Q: The target is an EthD family reductase from Chloroflexota, possibly a single domain of it, and the binder is a nanobody, numbered sequentially along its chain.

Target: MHKLIILIGEAAERAEFHAQWPRFLRRAEQMPGLLREASVQVEARLYGPWDVRMIHELYFESRQALDAAMRSLVGKTAGATLQDITGGRFTLLIAEHAEDDMENIRQHRAREDEDEDA

Starting nanobody: QVKLQQSGGGLVQPGGSLRLSCAASESVFRLSDLGWYRQAPGNQRELVATIYFTGSINYADSVKGRFTISRDNAKNTVYLQMNNLEPGDTAVYYCNLERLFTDDEDTNYWGQGTQVTVSS

Predicted structure:
Amino acid sequence: MHKLIILIGEAAERAEFHAQWPRFLRRAEQMPGLLREASVQVEARLYGPWDVRMIHELYFESRQALDAAMRSLVGKTAGATLQDITGGRFTLLIAEHAEDDMENIRQHRAREDEDEDA
Amino acid sequence: QVKLQQSGGGLVQPGGSLRLSCAASESVFRLSDLGWYRQAPGNQRELVATIYFTGSINYADSVKGRFTISRDNAKNTVYLQMNNLEPGDTAVYYCNLERLFTDDEDTNYWGQGTQVTVSS
């Protein structure tokens, strides 16, 4: 699974940004191949120099699906909206996403223990 | 308005090499997909290679392993390194820039074209 990560700094604290953010969301949510999205409001910076106030994540099945979504008409329009409401002050990251829950972790450990005991 | 200036090309013998360059007039280059297309007389323009904004690269089957696309965002320039050239590679080569992050109707820009001729 691959995701597009949007990092927004100081601009995310402005009232004008909060009023306009739903405009971006409506367009981004129509991107082809979108599986899931997540919004993260940063409450505190405990350490380090990066001034990240908000994180938004868009999930796709593959790198190819993410690429296609960004080239789509809706993807281009969502990108234009993001530039407009942030004044171009944002960071985009592409990442491979892998996650496990505690149930999957317990199952993997049980299988490995069985193999070793055999 | 984005303008694309191509350079390179010319006449080479089979097995030779050429490097094509295409420079964009504006910094929107970094927010764009870049590509090379070619057109032989009497044929339709066909895709040769694309390097996407995301860094992914796609080649036409006929050029895989012989051609390499690359981009230099600092110079707003995209390149096509063409090795082991064959007579079938003879065509006019066009660079293409497709803007992302825009709501403009015109998102595609084309260079003026450069002739590549492969003959013995």

How does the starting design sit?

A: All structures and binding changes here are computed, and no measurement confirms them. In CDR1, the nanobody's Asp33 lies against the target's Arg71. In CDR2, Tyr52 also meets Arg71, Phe53 rests on the target's Met70 and Leu92, and Thr54 and Ser56 hydrogen-bond to its Asp67. In CDR3, Glu98 and Leu100 meet the target's Lys76, while Phe101 contacts its Met70, Gly79, Phe90 and Leu92.

Q: What does the first trial, Y52H, do?

A: Computed binding drops sharply. Tyrosine at this CDR2 position lies against the target's Arg71, but with histidine the nanobody cannot be placed reliably. A smaller, more polar ring may offer a poorer packing surface. The start remains the running best.

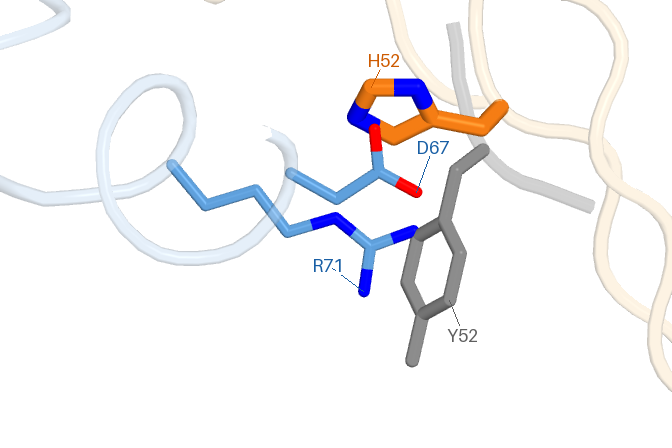
Y52H is shown near the target's Asp67 and Arg71, with the old side chain gray, the new one orange and target residues blue. In every panel, a dashed line is a polar contact in that particular model; some don't hold up in repeat predictions, and the text doesn't count them.

Q: What about L31I in CDR1 with F101Y in CDR3?

A: The pair is predicted to bind far more weakly and is dropped. Leu31 only grazes the target's Gln83, whereas Phe101 fills a largely nonpolar patch. No dependable complex emerges, and this trial cannot separate the two mutations.

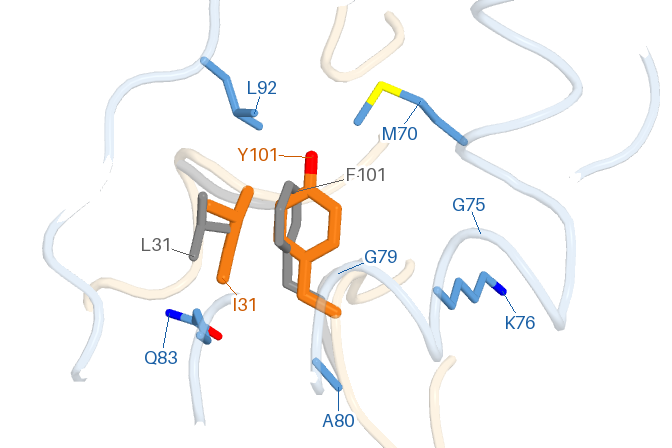
L31I and F101Y are overlaid on the earlier pose, near the target's Met70, Gln83 and Leu92.

Q: And F101Y alone?

A: It too is a much poorer predicted binder, with no trustworthy pose. Tyrosine adds only a hydroxyl, which probably lacks room or a polar partner among the target's Met70, Gly79, Phe90 and Leu92. Phenylalanine stays.

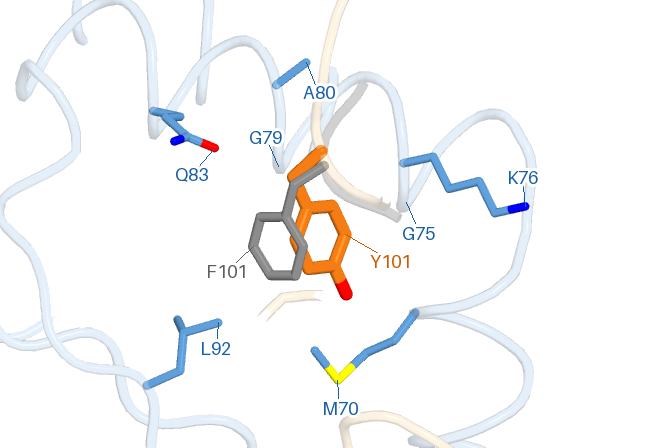
F101Y is shown by the target's Met70, Gly79 and Leu92.

Q: How do L31E and D33E fare together in CDR1?

A: They are expected to hurt badly and are discarded. One puts a charge near the target's Gln83, and the other lengthens the acid beside its Arg71. The resulting placement is too uncertain to show which matters.

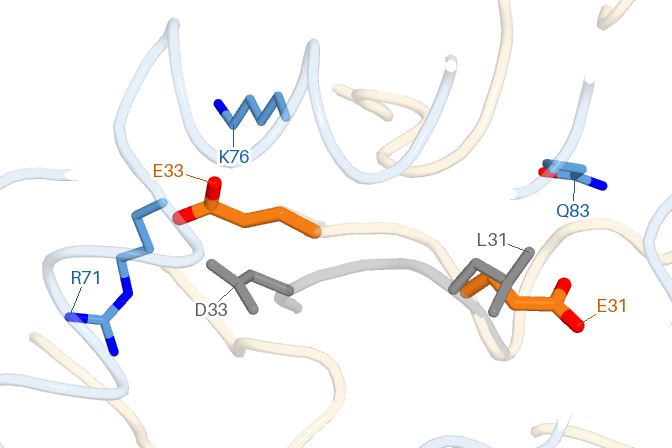
L31E and D33E appear with the target's Arg71, Lys76 and Gln83.

Q: What follows from R99K and D103E in CDR3?

A: Computed binding goes up, making this the running best. Lys99, like the arginine before it, only brushes the target's Lys76. Asp103 has just a glancing contact with the target's Ala80, but the longer glutamate forms a salt bridge with its Arg27 and rests against its Thr77. That reach could help, though the gain belongs to the pair.

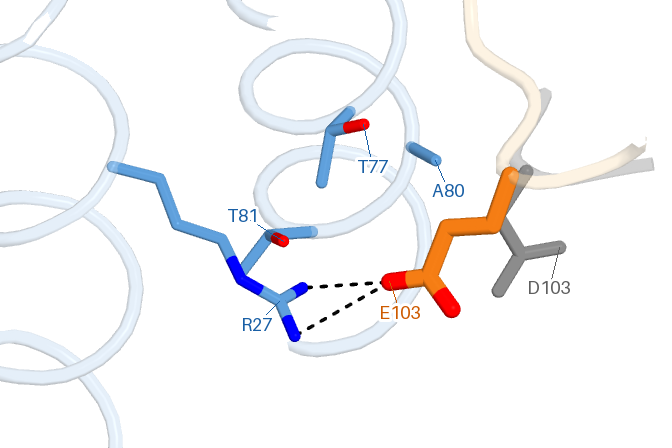
D103E is shown with the target's Arg27, Thr77 and Ala80.

Q: How about D33L in CDR1 with T107W in CDR3?

A: This combination is predicted to diminish binding, so neither is kept. Leu33 still lies against the target's Arg71 but cannot complement its charge, and Trp107 makes as little contact with its Lys76 as threonine does. Phe101 gains a backbone hydrogen bond to the target's Gln83, evidently without compensating. Losing the acid is one possible cause.

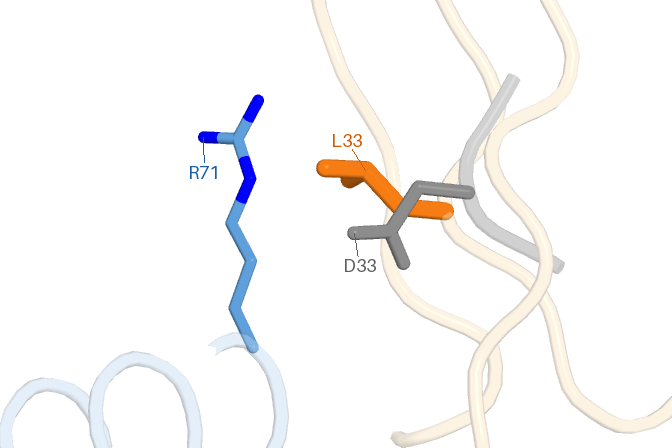
D33L is shown beside the target's Arg71.

Q: What does L31F do?

A: It is predicted to boost binding and joins the running best. The CDR1 phenylalanine, like leucine, scarcely reaches the target's Gln83, so the effect may be indirect. The target's Arg71 now lies against the nanobody's Glu98 and Leu100 instead of Asp33 and Tyr52, and Tyr52 settles against the target's Asp67.

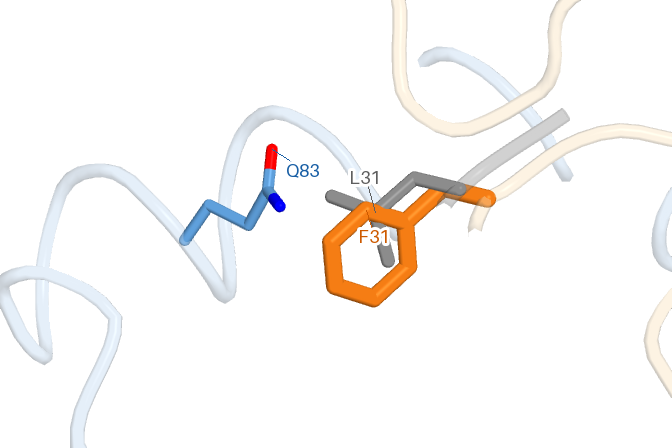
L31F is shown near the target's Gln83.

Q: And Y52L with S56R, both in CDR2?

A: Computed binding falls steeply, leaving the running best unchanged. Position 52 loses its contact with the target's Asp67 and only skims its Arg71. Ser56 hydrogen-bonds to the target's Arg63 and Asp67 in the running best, and arginine trades those bonds for a salt bridge to Asp67. A bulky positive group near Arg63 may be unwelcome, but two things change at once.

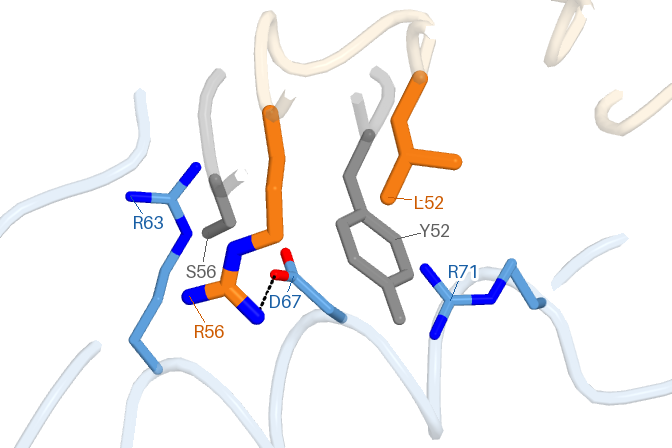
Y52L and S56R appear with the target's Arg63, Asp67 and Arg71.

Q: What happens with T107L in CDR3?

A: It is expected to hurt considerably and is not retained. In the running best, Thr107 hydrogen-bonds to the target's Lys76 and lies against it, while leucine hardly makes contact. The nanobody's Ser56 also loses its bond to the target's Arg63, and Glu98 its packing against Arg71. The cost may lie in this wider rearrangement.

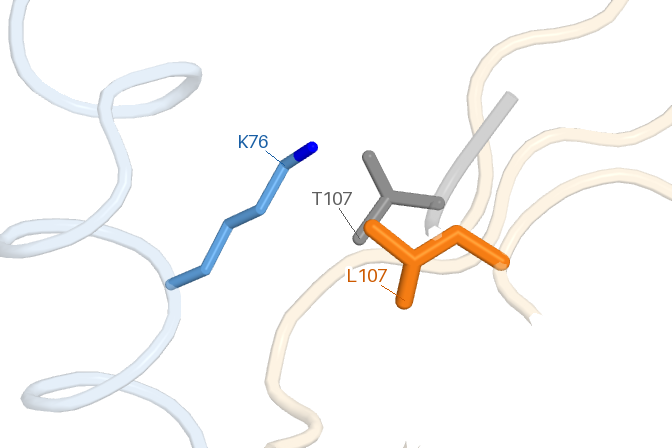
T107L is shown beside the target's Lys76.

Q: How does F101Y behave on the current running best?

A: The design is again predicted to bind much more weakly. Phe101 here touches the target's Gln83 as well as its usual patch, yet tyrosine still leaves the docking unresolved. The repeat suggests that the site itself disfavors the hydroxyl, and Phe101 stays.

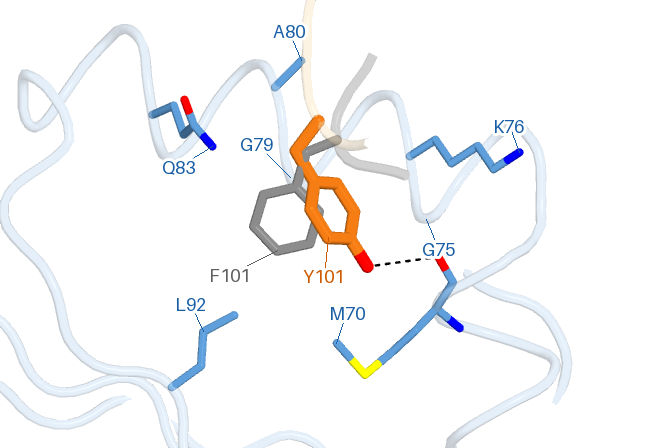
F101Y is shown among the target's Met70, Gly79, Gln83 and Leu92.

Q: What about Y52L by itself?

A: This is a better predicted binder and becomes the running best. Leucine keeps the CDR2 contact with the target's Asp67, and the nanobody's Asp33 returns to the target's Arg71, although some CDR3 contacts fade. A compact nonpolar side chain may simply fit better here. The result also implicates S56R, alone or in combination, in the earlier pair's loss.

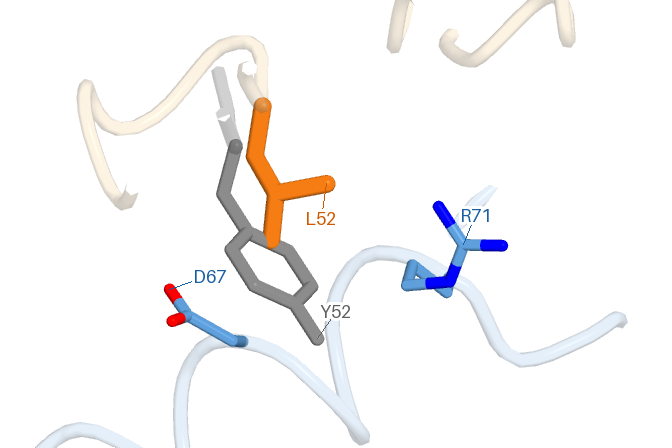
Y52L is shown with the target's Asp67 and Arg71.

Q: What comes of S56G in CDR2 with F101E in CDR3?

A: Computed binding plunges, and both are set aside. Glycine removes the hydroxyl that bonds to the target's Asp67, and glutamate replaces the ring in the nonpolar patch with a charge. Either could explain why no credible complex is found.

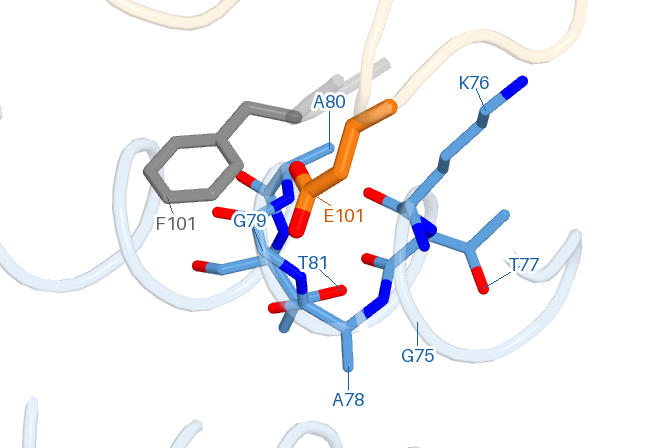
F101E is overlaid on the earlier pose, near the target's Lys76, Gly79 and Ala80.

Q: And L100W with F101H, neighbors in CDR3?

A: They are predicted to diminish binding greatly and are not kept. Leu100 lies against the target's Arg71 and Lys76, where tryptophan may be too bulky, and histidine makes the ring at 101 smaller and more polar. With the pose uncertain, neither can be singled out.

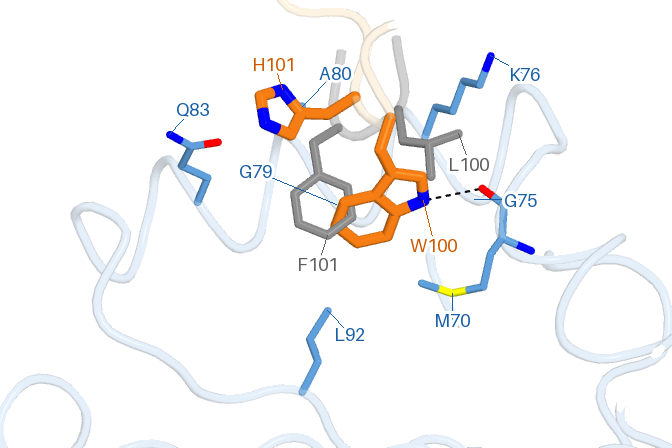
L100W and F101H appear near the target's Met70, Lys76 and Leu92.

Q: How do D33E in CDR1 and L52K in CDR2 fare?

A: The result is a far poorer predicted binder, so the running best stands. Glu33 preserves the salt bridge that Asp33 now makes with the target's Arg71, but loses the close packing. Lys52 leaves the target's Asp67 and brushes Arg71, a like charge. The nanobody's Thr54 also loses its hydrogen bonds to the target's Arg63 and Asp67, suggesting that the pair unsettles CDR2.

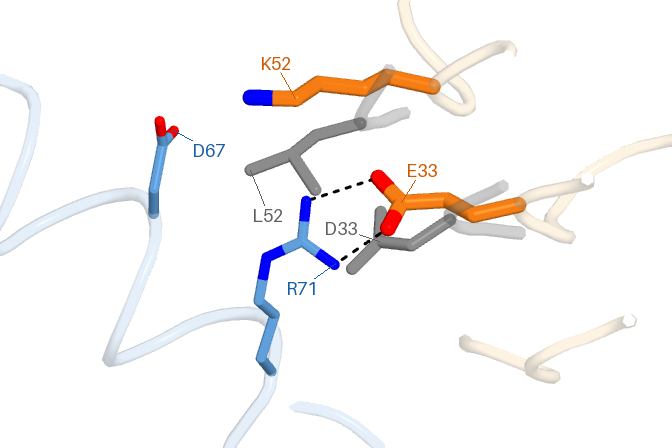
D33E and L52K appear with the target's Asp67 and Arg71.

Q: What does F53Y do in CDR2?

A: It is expected to hurt substantially, and phenylalanine is retained. Phe53 rests on the target's helical Met70 and on Leu92 in a strand, whereas tyrosine keeps only Met70. The nanobody's Leu100 also slips off the target's Arg71. As at 101, a hydroxyl seems ill suited to this greasy surface.

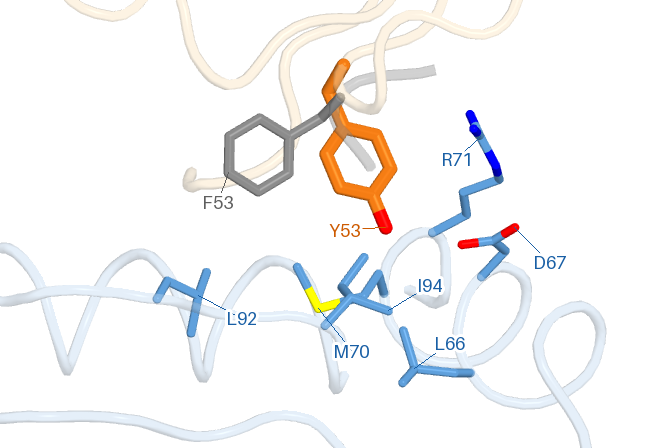
F53Y is shown by the target's Met70, Leu92 and Ile94.

Q: What about D33Y in CDR1 with L100V in CDR3?

A: Computed binding goes down by a wide margin, and neither carries forward. Tyr33 still meets the target's Arg71, but without a salt bridge. The shorter Val100 gives up leucine's packing against Arg71 and Lys76. The nanobody's Phe53 and Phe101 also lose the target's Leu92 and Phe90, respectively, so the pair appears to loosen the hydrophobic center too.

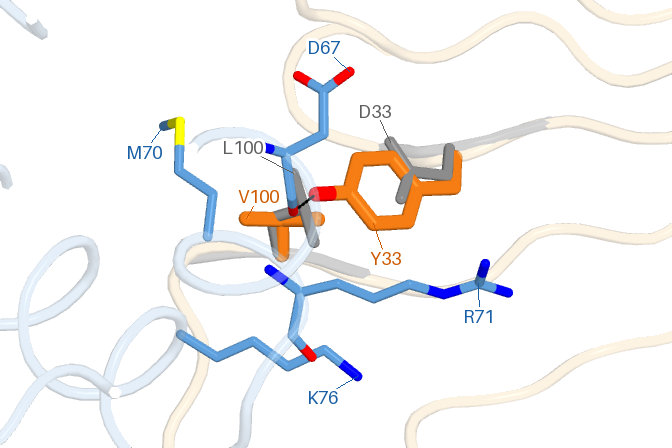
D33Y and L100V appear with the target's Met70, Arg71 and Lys76.

Q: And T107Q in CDR3?

A: Predicted binding is about the same, so Thr107 stays. Glutamine loses the hydrogen bond to the target's Lys76 and finds no lasting partner. That bond therefore looks dispensable here, and its loss alone is a weak explanation for the leucine result.

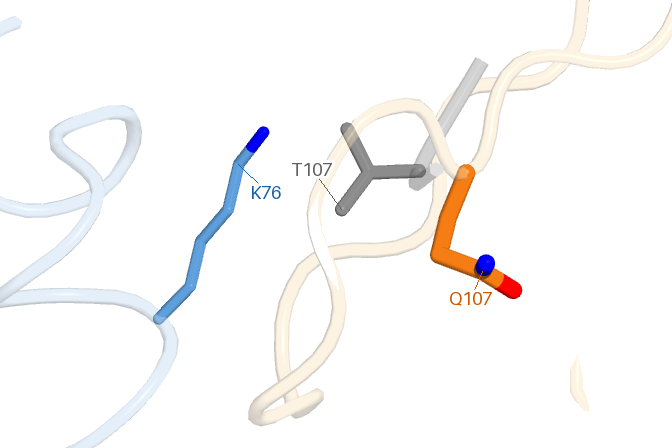
T107Q is shown near the target's Lys76.

Q: What does reverting with E103D do?

A: Computed binding holds roughly level, and the running best keeps Glu103. The shorter CDR3 acid gives up the salt bridge to the target's Arg27 but hydrogen-bonds to its Thr77. The bridge thus seems replaceable, which cautions against crediting D103E alone for the earlier gain with R99K.

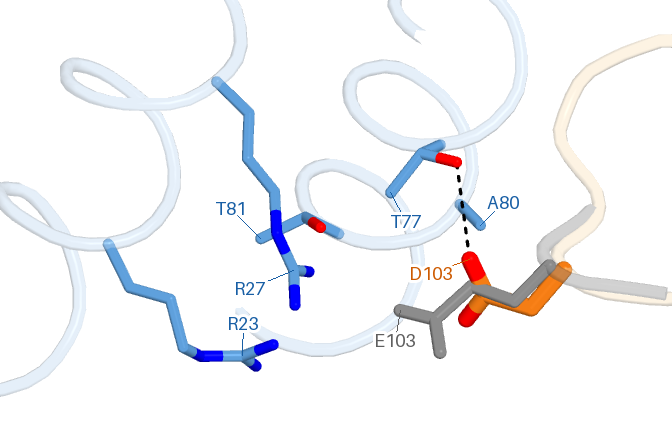
E103D is shown with the target's Arg27, Thr77 and Ala80.

Q: How does T107Y fare?

A: It is expected neither to help nor to hurt appreciably, and is not adopted. The ring lies against the target's Lys76 in place of threonine's hydrogen bond. The nanobody's Lys99 gains a backbone bond to that lysine while Leu100 loses contact with it, changes that may cancel.

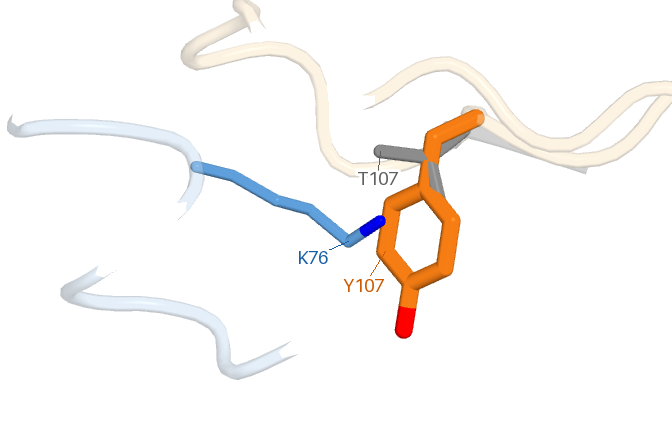
T107Y is shown beside the target's Lys76.

Q: Which design is best overall?

A: The one carrying L31F, Y52L, R99K and D103E. It is predicted to bind far more tightly than the start, with a confidently modelled interface.

Final nanobody: QVKLQQSGGGLVQPGGSLRLSCAASESVFRFSDLGWYRQAPGNQRELVATILFTGSINYADSVKGRFTISRDNAKNTVYLQMNNLEPGDTAVYYCNLEKLFTEDEDTNYWGQGTQVTVSS

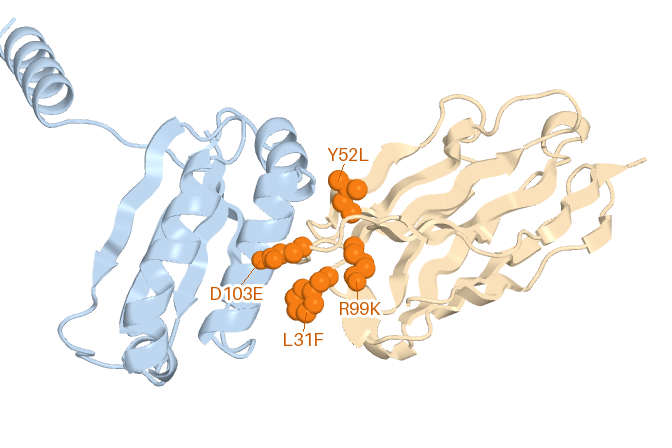
The final complex shows the target in pale blue and the nanobody in pale orange, with side chains that differ from the start as orange spheres.

Q: What does this target want from a binder?

A: The predictions favor a nonpolar center with polar contacts around it. The nanobody's Phe53 and Phe101 cover the target's Met70 and Leu92, with Phe101 extending to Gly79 and Phe90. Leu52 sits against the target's Asp67, and Leu100 against its Arg71 and Lys76.

Around these, the favored design has acids facing the target's basic residues: Asp33 to Arg71, Glu98 to Arg71 and Lys76, and Glu103 to Arg27, though aspartate serves about as well at 103. The small hydroxyl side chains of Thr54 and Ser56 bond to the target's Asp67. Phenylalanine is preferred to leucine at nanobody position 31, despite little direct contact, and 107 accepts threonine, glutamine or tyrosine.

On the nanobody, the predictions argue most clearly against tyrosine at 53 or 101, histidine at 52 and leucine at 107. From paired mutations only, they also discourage positive charge at 52 or 56, resizing Leu100 and replacing Asp33.